The starting design is a 120-residue nanobody that lays all three CDRs across a mostly helical face of an ATP-cone domain-containing protein from the Microgenomates group.

Target: MEIQVRKRDGNLEPWSYDKLVAAIGKAGIPVQEAEEIASSVQSWAQQSAVDGNIDSTQIRDKVIEALKSQFPSESRNFETYKKE

Starting nanobody: QVQLVESGGGVVQPGRSLRLSCAASGFRGIPLAMGWYRQAPGKQRELVASIKVIEDLTNYADSVKGRFTISRDNSKNTMYLQMNSLKPEDTAVYYCATKVLRQGERNDYWGQGTQVTVSS

In silico complex, binder last:
């Protein structure tokens, strides 16, 4: 499965599982949880992509949703980390 | 400390509907999956319906497709099973369950069950 991430500036980047794991980890999530979240988000992205493309804002929102109820501080860190 | 409490079971005639609720509290970690299982007397427990929480993906046993609908209220940590067109074969104890990720481990939690009886 090959999907592209559409950034806010319109540029496309290939999907990177490792990049997503690192971003979730930077928000304060332990590595094993970050890997599980990233795996589930990847599965969601593969089913949600349109013509192989998914917006970076959709990925960000999905991660925030996954963290919000149990990791509110980390969800806020992720939300404010980068505006792409 | 995780508690799952089912409600909404009862005795109904064939063709009628019931709505089961599962209220969850005391979670520590990330809920990965939620679902309904049932066990009729003398039978093994079987999956009825499930939600993969992050994927937002539902799955149903073939025997209930088109009749049962699983749903979730994110704001209340509550899961529902709408059961329409009930049949005597749906008679069972219904259990809600959740899979939670914490500290690299996946843990399963179960409710105590609620009886559903469909009698002609």
């Amino acid at each position: 499965m090959e999907i592209q991430v559409r950034k806010r500036d319109g540029n496309l980047e290939p999907w990177s599982y490792d990049k997503l794991v690192a971003a979730i980890g930077k928000a304060g999530i332990p590595v094993q949880e970050a890997e599980e979240i990233a795996s589930s988000v990847q599965s969601w992205a593969q089913q949600s992509a349109v013509d192989g493309n998914i917006d970076s804002t959709q990925i960000r929102d999905k991660v925030i949703e996954a963290l919000k109820s149990q990791f509110p501080s980390e969800s806020r860190n992720f939300e404010t980390y980068k505006k792409e | 400390q995780v508690q799952l409490v089912e409600s909404g079971g009862g005795v109904v005639q064939p063709g009628r509907s019931l709505r089961l609720s599962c209220a969850a509290s005391g979670f520590r970690g990330i809920p990965l999956a939620m679902g309904w299982y049932r066990q009729a007397p003398g039978k093994q427990r079987e999956l009825v319906a499930s939600i993969k929480v992050i994927e937002d993906l539902t799955n149903y046993a073939d025997s209930v497709k088109g009749r049962f609908t699983i749903s979730r209220d994110n704001s209340k940590n509550t899961m529902y099973l709408q059961m329409n067109s009930l049949k005597p074969e749906d008679t069972a104890v219904y259990y809600c369950a959740t899979k939670v990720l914490r500290q690299g481990e996946r843990n399963d939690y179960w409710g105590q069950g609620t009886q559903v009886t469909v009698s002609s």

Every structure and change in binding described here is computed rather than measured. Numbering is sequential along each chain, with no antibody scheme applied.

In CDR1, I30 rests against target I37 and F71. In CDR2, I54 sits between two target helices, while E55 hydrogen-bonds to target S40. CDR3 covers the target's acidic pair, E33 and E36. Mutations are always in the nanobody, and each variant is built on the parent, the best design so far.

We begin with F27Y+I54A. F27 only grazes target Q70, whereas I54 packs against target S40, V41, K62 and A66, with a backbone hydrogen bond to K62. This variant is predicted to bind far more weakly than the parent, and it has no reliable pose. Alanine probably leaves the space between the helices underfilled, although the two mutations cannot be separated here.

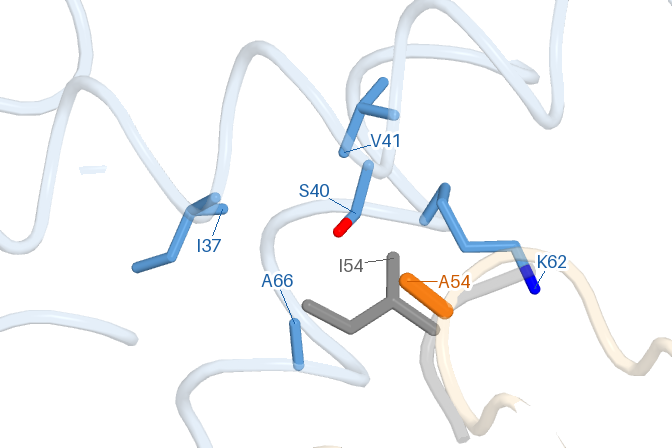
I54A laid onto the parent's pose, with the old side chain gray, the new one orange, and target I37, S40, V41, K62 and A66 blue. Each close-up shows one of several predicted models, with close polar atoms joined by dashes; the text follows the consensus of the predictions, so the two can differ.

I54L+G104Q changes the same isoleucine along with a CDR3 glycine whose backbone hydrogen-bonds to target E33. The pair is likely a major setback, and the nanobody cannot be placed with confidence. Leucine keeps the hydrophobic bulk but branches farther from the backbone, which may spoil the fit. Glutamine could also disturb a turn that depends on glycine.

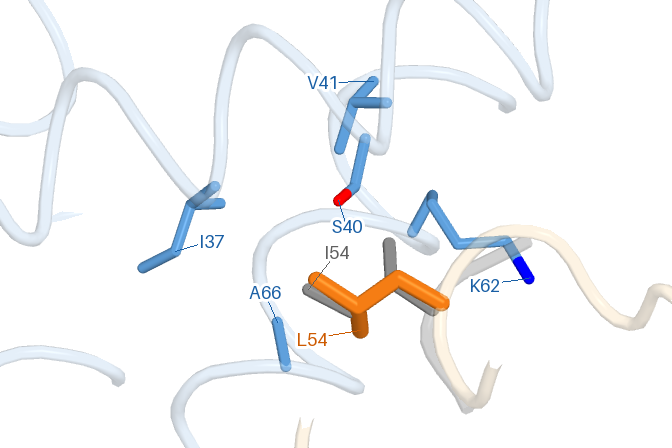
I54L among target I37, S40, V41, K62 and A66.

R28Y+I54E replaces a CDR1 arginine that brushes target Q70 and puts an acid in the isoleucine's seat. The calculations predict much weaker binding, with no dependable pose to inspect. I suspect that burying a carboxylate beside target V41 and A66 costs more than nearby K62 can repay, though the tyrosine may contribute.

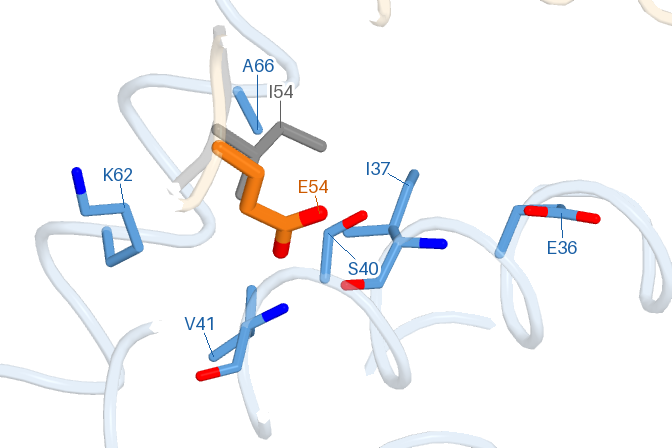
I54E laid onto the parent's pose, near target I37, S40, V41, K62 and A66.

F27Q+P31D stays within CDR1, where F27 skims target Q70 and P31 has no lasting contact. With these mutations, recognition of the target is expected to continue about unaltered, so the starting design remains the parent. Neither new side chain engages the target steadily, although I54 gains contact with target I37. Both positions seem peripheral enough to accept polar residues.

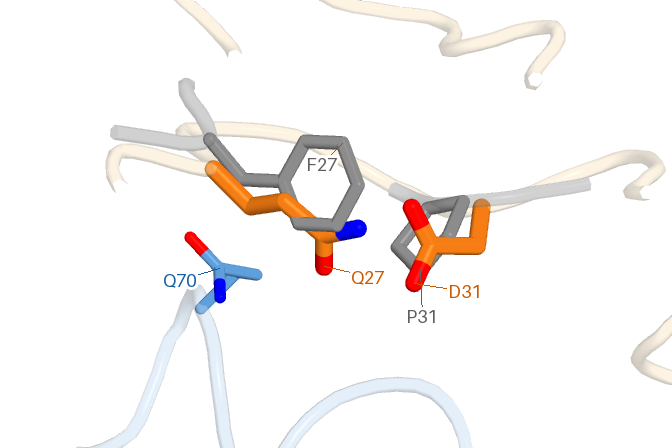
F27Q+P31D, shown with target Q70.

L101H changes a CDR3 leucine lying against target E33 and E36. This variant is predicted to bind more strongly and becomes the parent. Histidine keeps both contacts and adds target Q32, and a polar ring able to donate hydrogen bonds plausibly suits this acidic patch. Elsewhere, F27, I54 and L57 gain packing against target Q70, I37 and Q47, respectively, while G104 loses its backbone bond to target E33. Some of the benefit may therefore come from the whole interface settling.

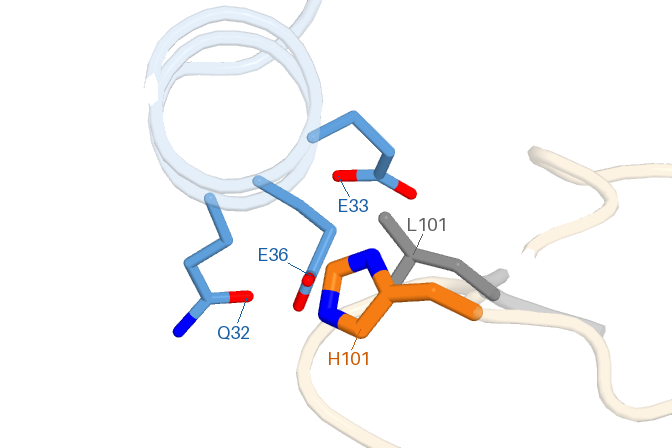
L101H beside target Q32, E33 and E36.

I54L+R102Y alters the isoleucine between the helices and a CDR3 arginine that hardly reaches target E33. It is likely a large step backward. L54 keeps the backbone bond to target K62 and touches S40, E65 and A66, but no longer packs against I37, V41 or K62. Y102 stays as marginal as the arginine. L57 also leaves target Q47, and new contacts from G29 and E55 evidently do not compensate. The lost hydrophobic packing suggests that shape matters at position 54, though this pair does not isolate it.

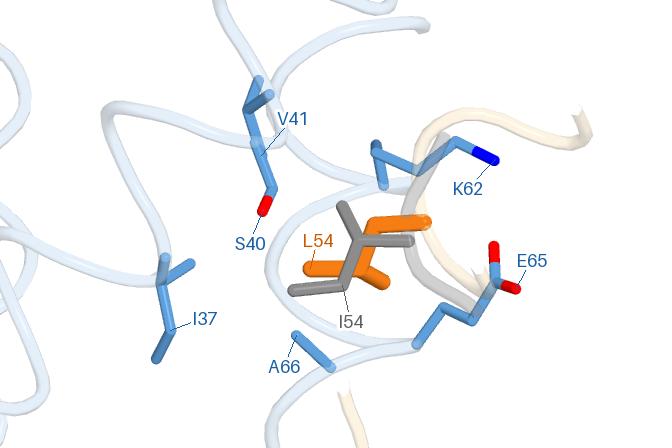
I54L with target I37, S40, V41, K62, E65 and A66.

E55H removes the CDR2 glutamate that lies against target S40 and hydrogen-bonds to it. In the calculations, this single mutation weakens binding sharply and leaves no trustworthy pose. A flexible carboxylate is a good acceptor for a serine hydroxyl, and a histidine ring probably cannot reproduce that arrangement.

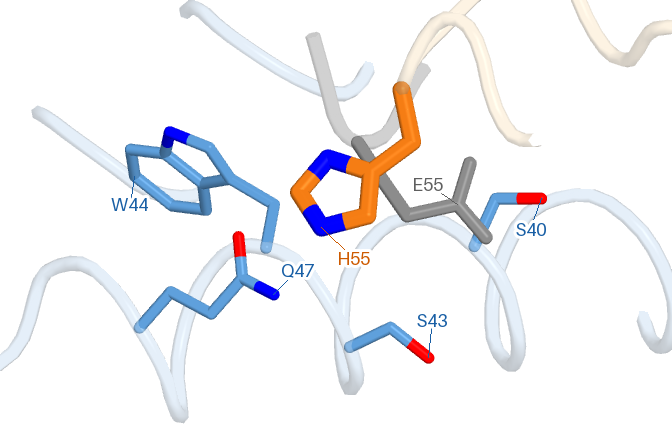
E55H near target S40, S43, W44 and Q47.

I54L+R106L combines leucine in the interhelical seat with removal of the CDR3 arginine that forms a salt bridge to target E36. If both are made, recognition is predicted to deteriorate severely. The pose is too uncertain to read, but leucine cannot form that bridge, so the variant may weaken the grip of CDR2 and CDR3 at once.

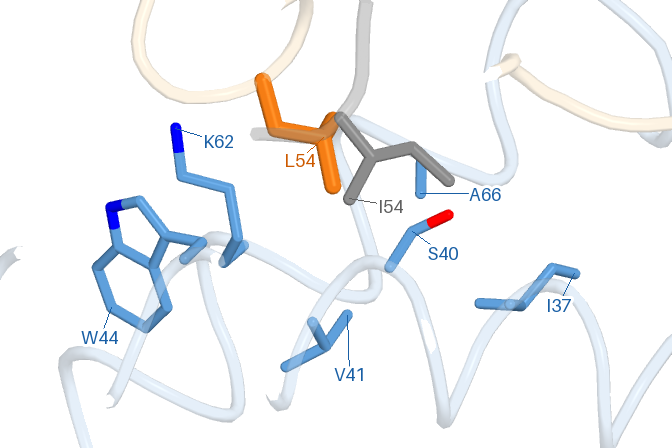
I54L amid target I37, S40, V41, W44, K62 and A66.

H101S+Q103R changes the histidine covering target Q32, E33 and E36, and a CDR3 glutamine whose backbone bonds to E33. Modelled binding is about as strong as that of the parent, which stays. Serine packs only against target E36, while R103 keeps the backbone bond, which presumably cares little about the side chain. E55 gains contact with target W44, and G104 loses a backbone bond to target Q32. These contacts do not clearly explain why shrinking residue 101 costs so little.

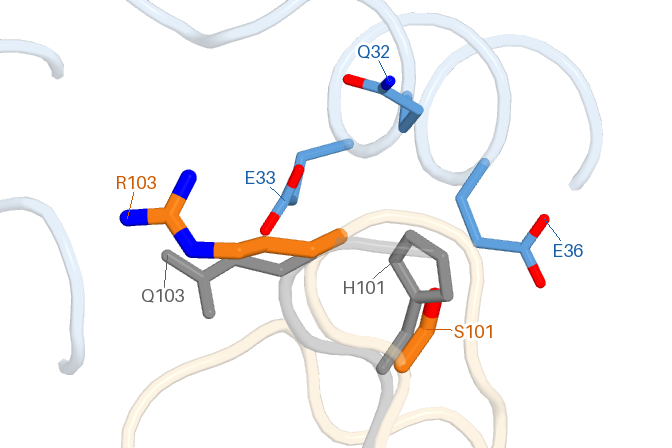
H101S+Q103R facing target Q32, E33 and E36.

E55Q+Q103R neutralizes the glutamate bonded to target S40 and repeats the arginine substitution beside target E33. This is likely a setback. Q55 lies against target S40 and W44 but makes no hydrogen bond to the serine, and L57 comes off target Q47. Since R103 again keeps its backbone bond and was tolerated in the previous variant, I lean toward the missing carboxylate as the cause, an amide being the weaker acceptor.

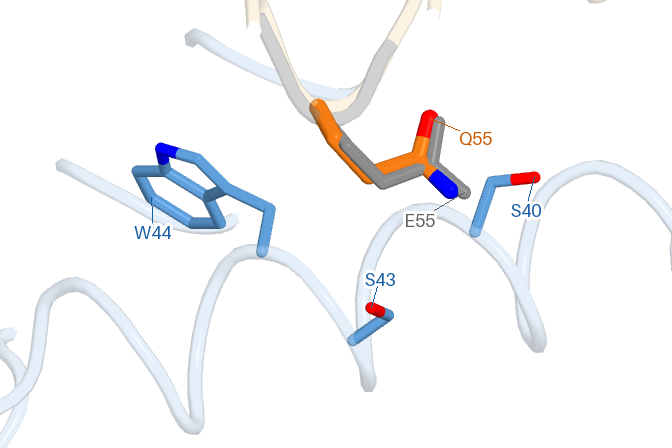
E55Q beside target S40, S43 and W44.

E55H+H101Y replaces both the partner of target S40 and the histidine over the acidic patch. The prediction is a steep loss of binding, without a well-defined pose. E55H alone was already very damaging in the model, so we learn little about tyrosine at 101.

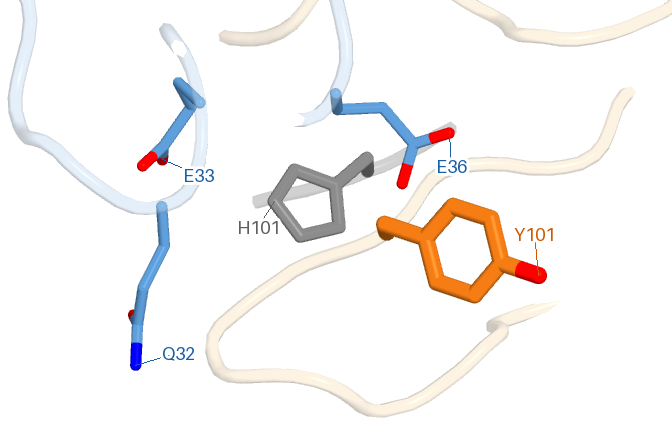
H101Y laid onto the parent's pose, with target Q32, E33 and E36.

R28Q+I54E exchanges the arginine at the fringe of target Q70 and the isoleucine nestled against target I37, V41 and A66. With both in place, recognition is expected to deteriorate badly, and no convincing pose emerges. I54E has now fared poorly with different companions at 28, consistent with a site that disfavors buried charge, although both variants also remove R28.

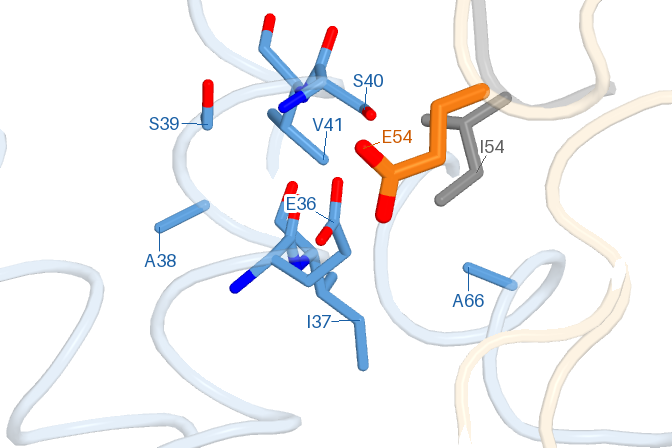
I54E laid onto the parent's pose, with target residues including E36, I37, S40, V41 and A66.

F27R changes a phenylalanine that, in this parent, packs against target Q70. The variant is computed to bind about as well as the parent and is not carried forward. R27 makes only glancing contact with Q70, while its neighbor R28 takes up the packing. E55 loses its hydrogen bond to target S40 without an evident penalty, so that bond alone may not explain the preference for glutamate.

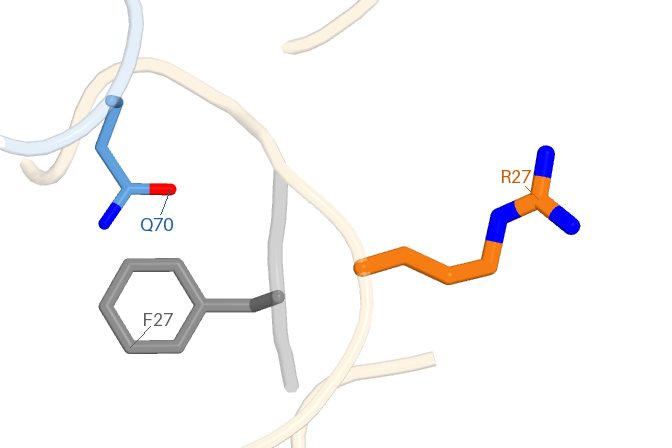
F27R next to target Q70.

F27R+G29A repeats that mutation and adds a methyl group to a CDR1 glycine lightly touching target Q70 and F71. The pair is likely an improvement and joins L101H in the new parent. R27 remains marginal, but the backbones of R28 and A29 now hydrogen-bond to target Q70. R28 also leans on target F71 and forms a salt bridge with E74, while G104 gives up its bond to target Q32. Because F27R alone was neutral, the gain points to alanine, at least alongside R27. It probably restricts the loop to a conformation that presents both the backbone and R28 to the target.

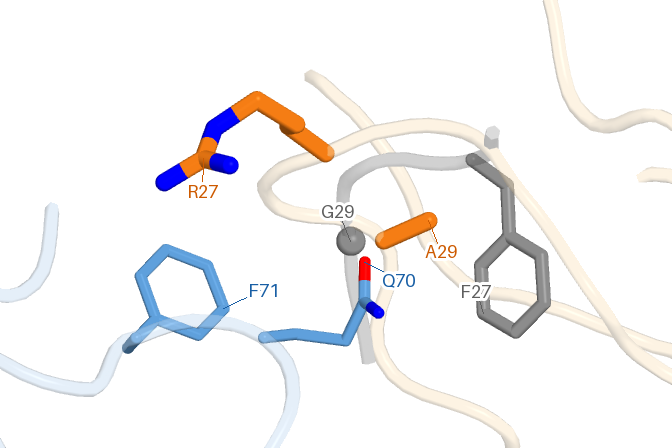
F27R+G29A with target Q70 and F71.

L57S+Q103G trims the CDR2 leucine resting on target Q47 and the glutamine whose backbone binds target E33. The calculations predict weaker binding. S57 has no persistent contact, while G103 retains its bond. The CDR1 backbone bonds to target Q70 give way to one from R28 to Q70's backbone, and G104 switches from target E33 to Q32. Lost packing at 57, a looser CDR3, or both could be responsible.

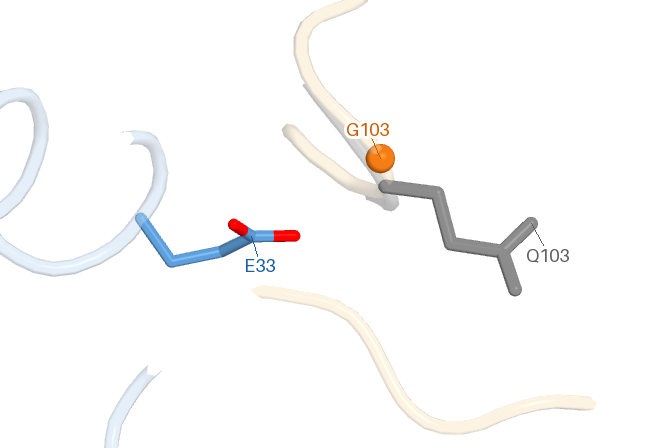
Q103G beside target E33.

H101L+R106Y changes two partners of target E36: the histidine, which hydrogen-bonds to it and also touches Q32 and E33, and the salt-bridging arginine. With both mutations, recognition is predicted to improve, and the pair is kept. L101 lies against target E33 and E36, while Y106 both hydrogen-bonds to E36 and packs against it. Histidine outranked leucine when 106 was arginine, so the positions may be coupled, with tyrosine perhaps making the histidine's hydrogen bond dispensable. Neither mutation is tested alone on this parent.

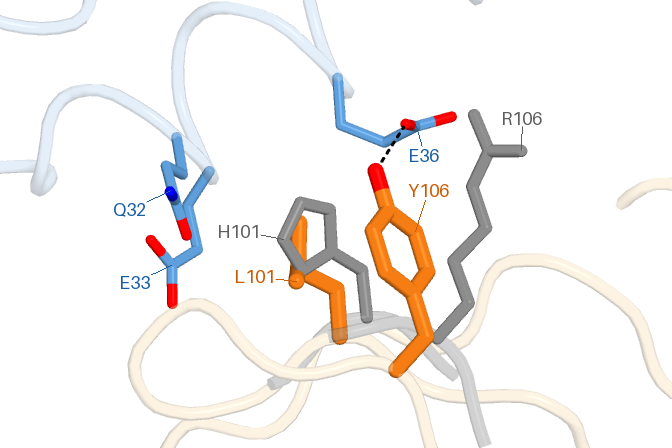
H101L+R106Y against target Q32, E33 and E36.

The best design overall is thus the starting nanobody with F27R+G29A+R106Y, position 101 having returned to leucine. It is predicted to bind far better than the start, with a confidently modelled interface.

Final nanobody: QVQLVESGGGVVQPGRSLRLSCAASGRRAIPLAMGWYRQAPGKQRELVASIKVIEDLTNYADSVKGRFTISRDNSKNTMYLQMNSLKPEDTAVYYCATKVLRQGEYNDYWGQGTQVTVSS

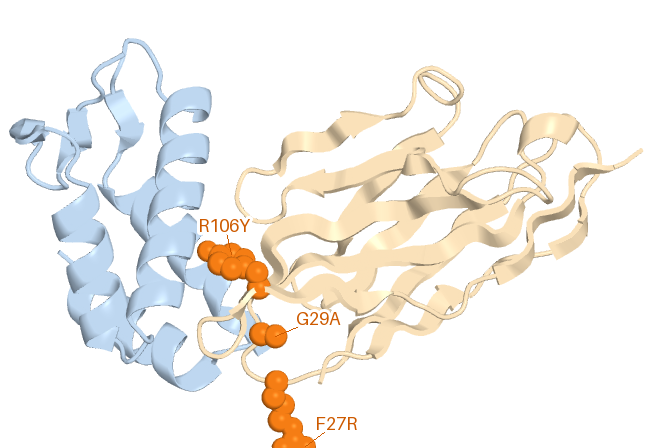
The whole final complex, with the target pale blue, the nanobody pale orange, and side chains that differ from the start as orange spheres.

For this target, the predictions favor a CDR2 anchored by isoleucine at 54, fitted against target I37, V41 and A66, with glutamate at 55 facing target S40 and probably leucine at 57 on target Q47. In CDR1 they favor alanine at 29, with backbone bonds to target Q70, R28 reaching target F71 and E74, and I30 supplying hydrophobic contact. In CDR3 they favor backbone bonds to target E33 and packing plus a hydrogen-bond donor at E36, best supplied here by L101 with Y106. Positions 27 and 31 appear permissive, and 103 seems to accept arginine.

The predictions argue against histidine, and probably glutamine, at 55, and against trimming 57 and 103 together. Above all, they favor leaving I54 alone: although it is never mutated singly, every variant that shrinks it, charges it or merely moves its branch point is predicted to bind far more weakly.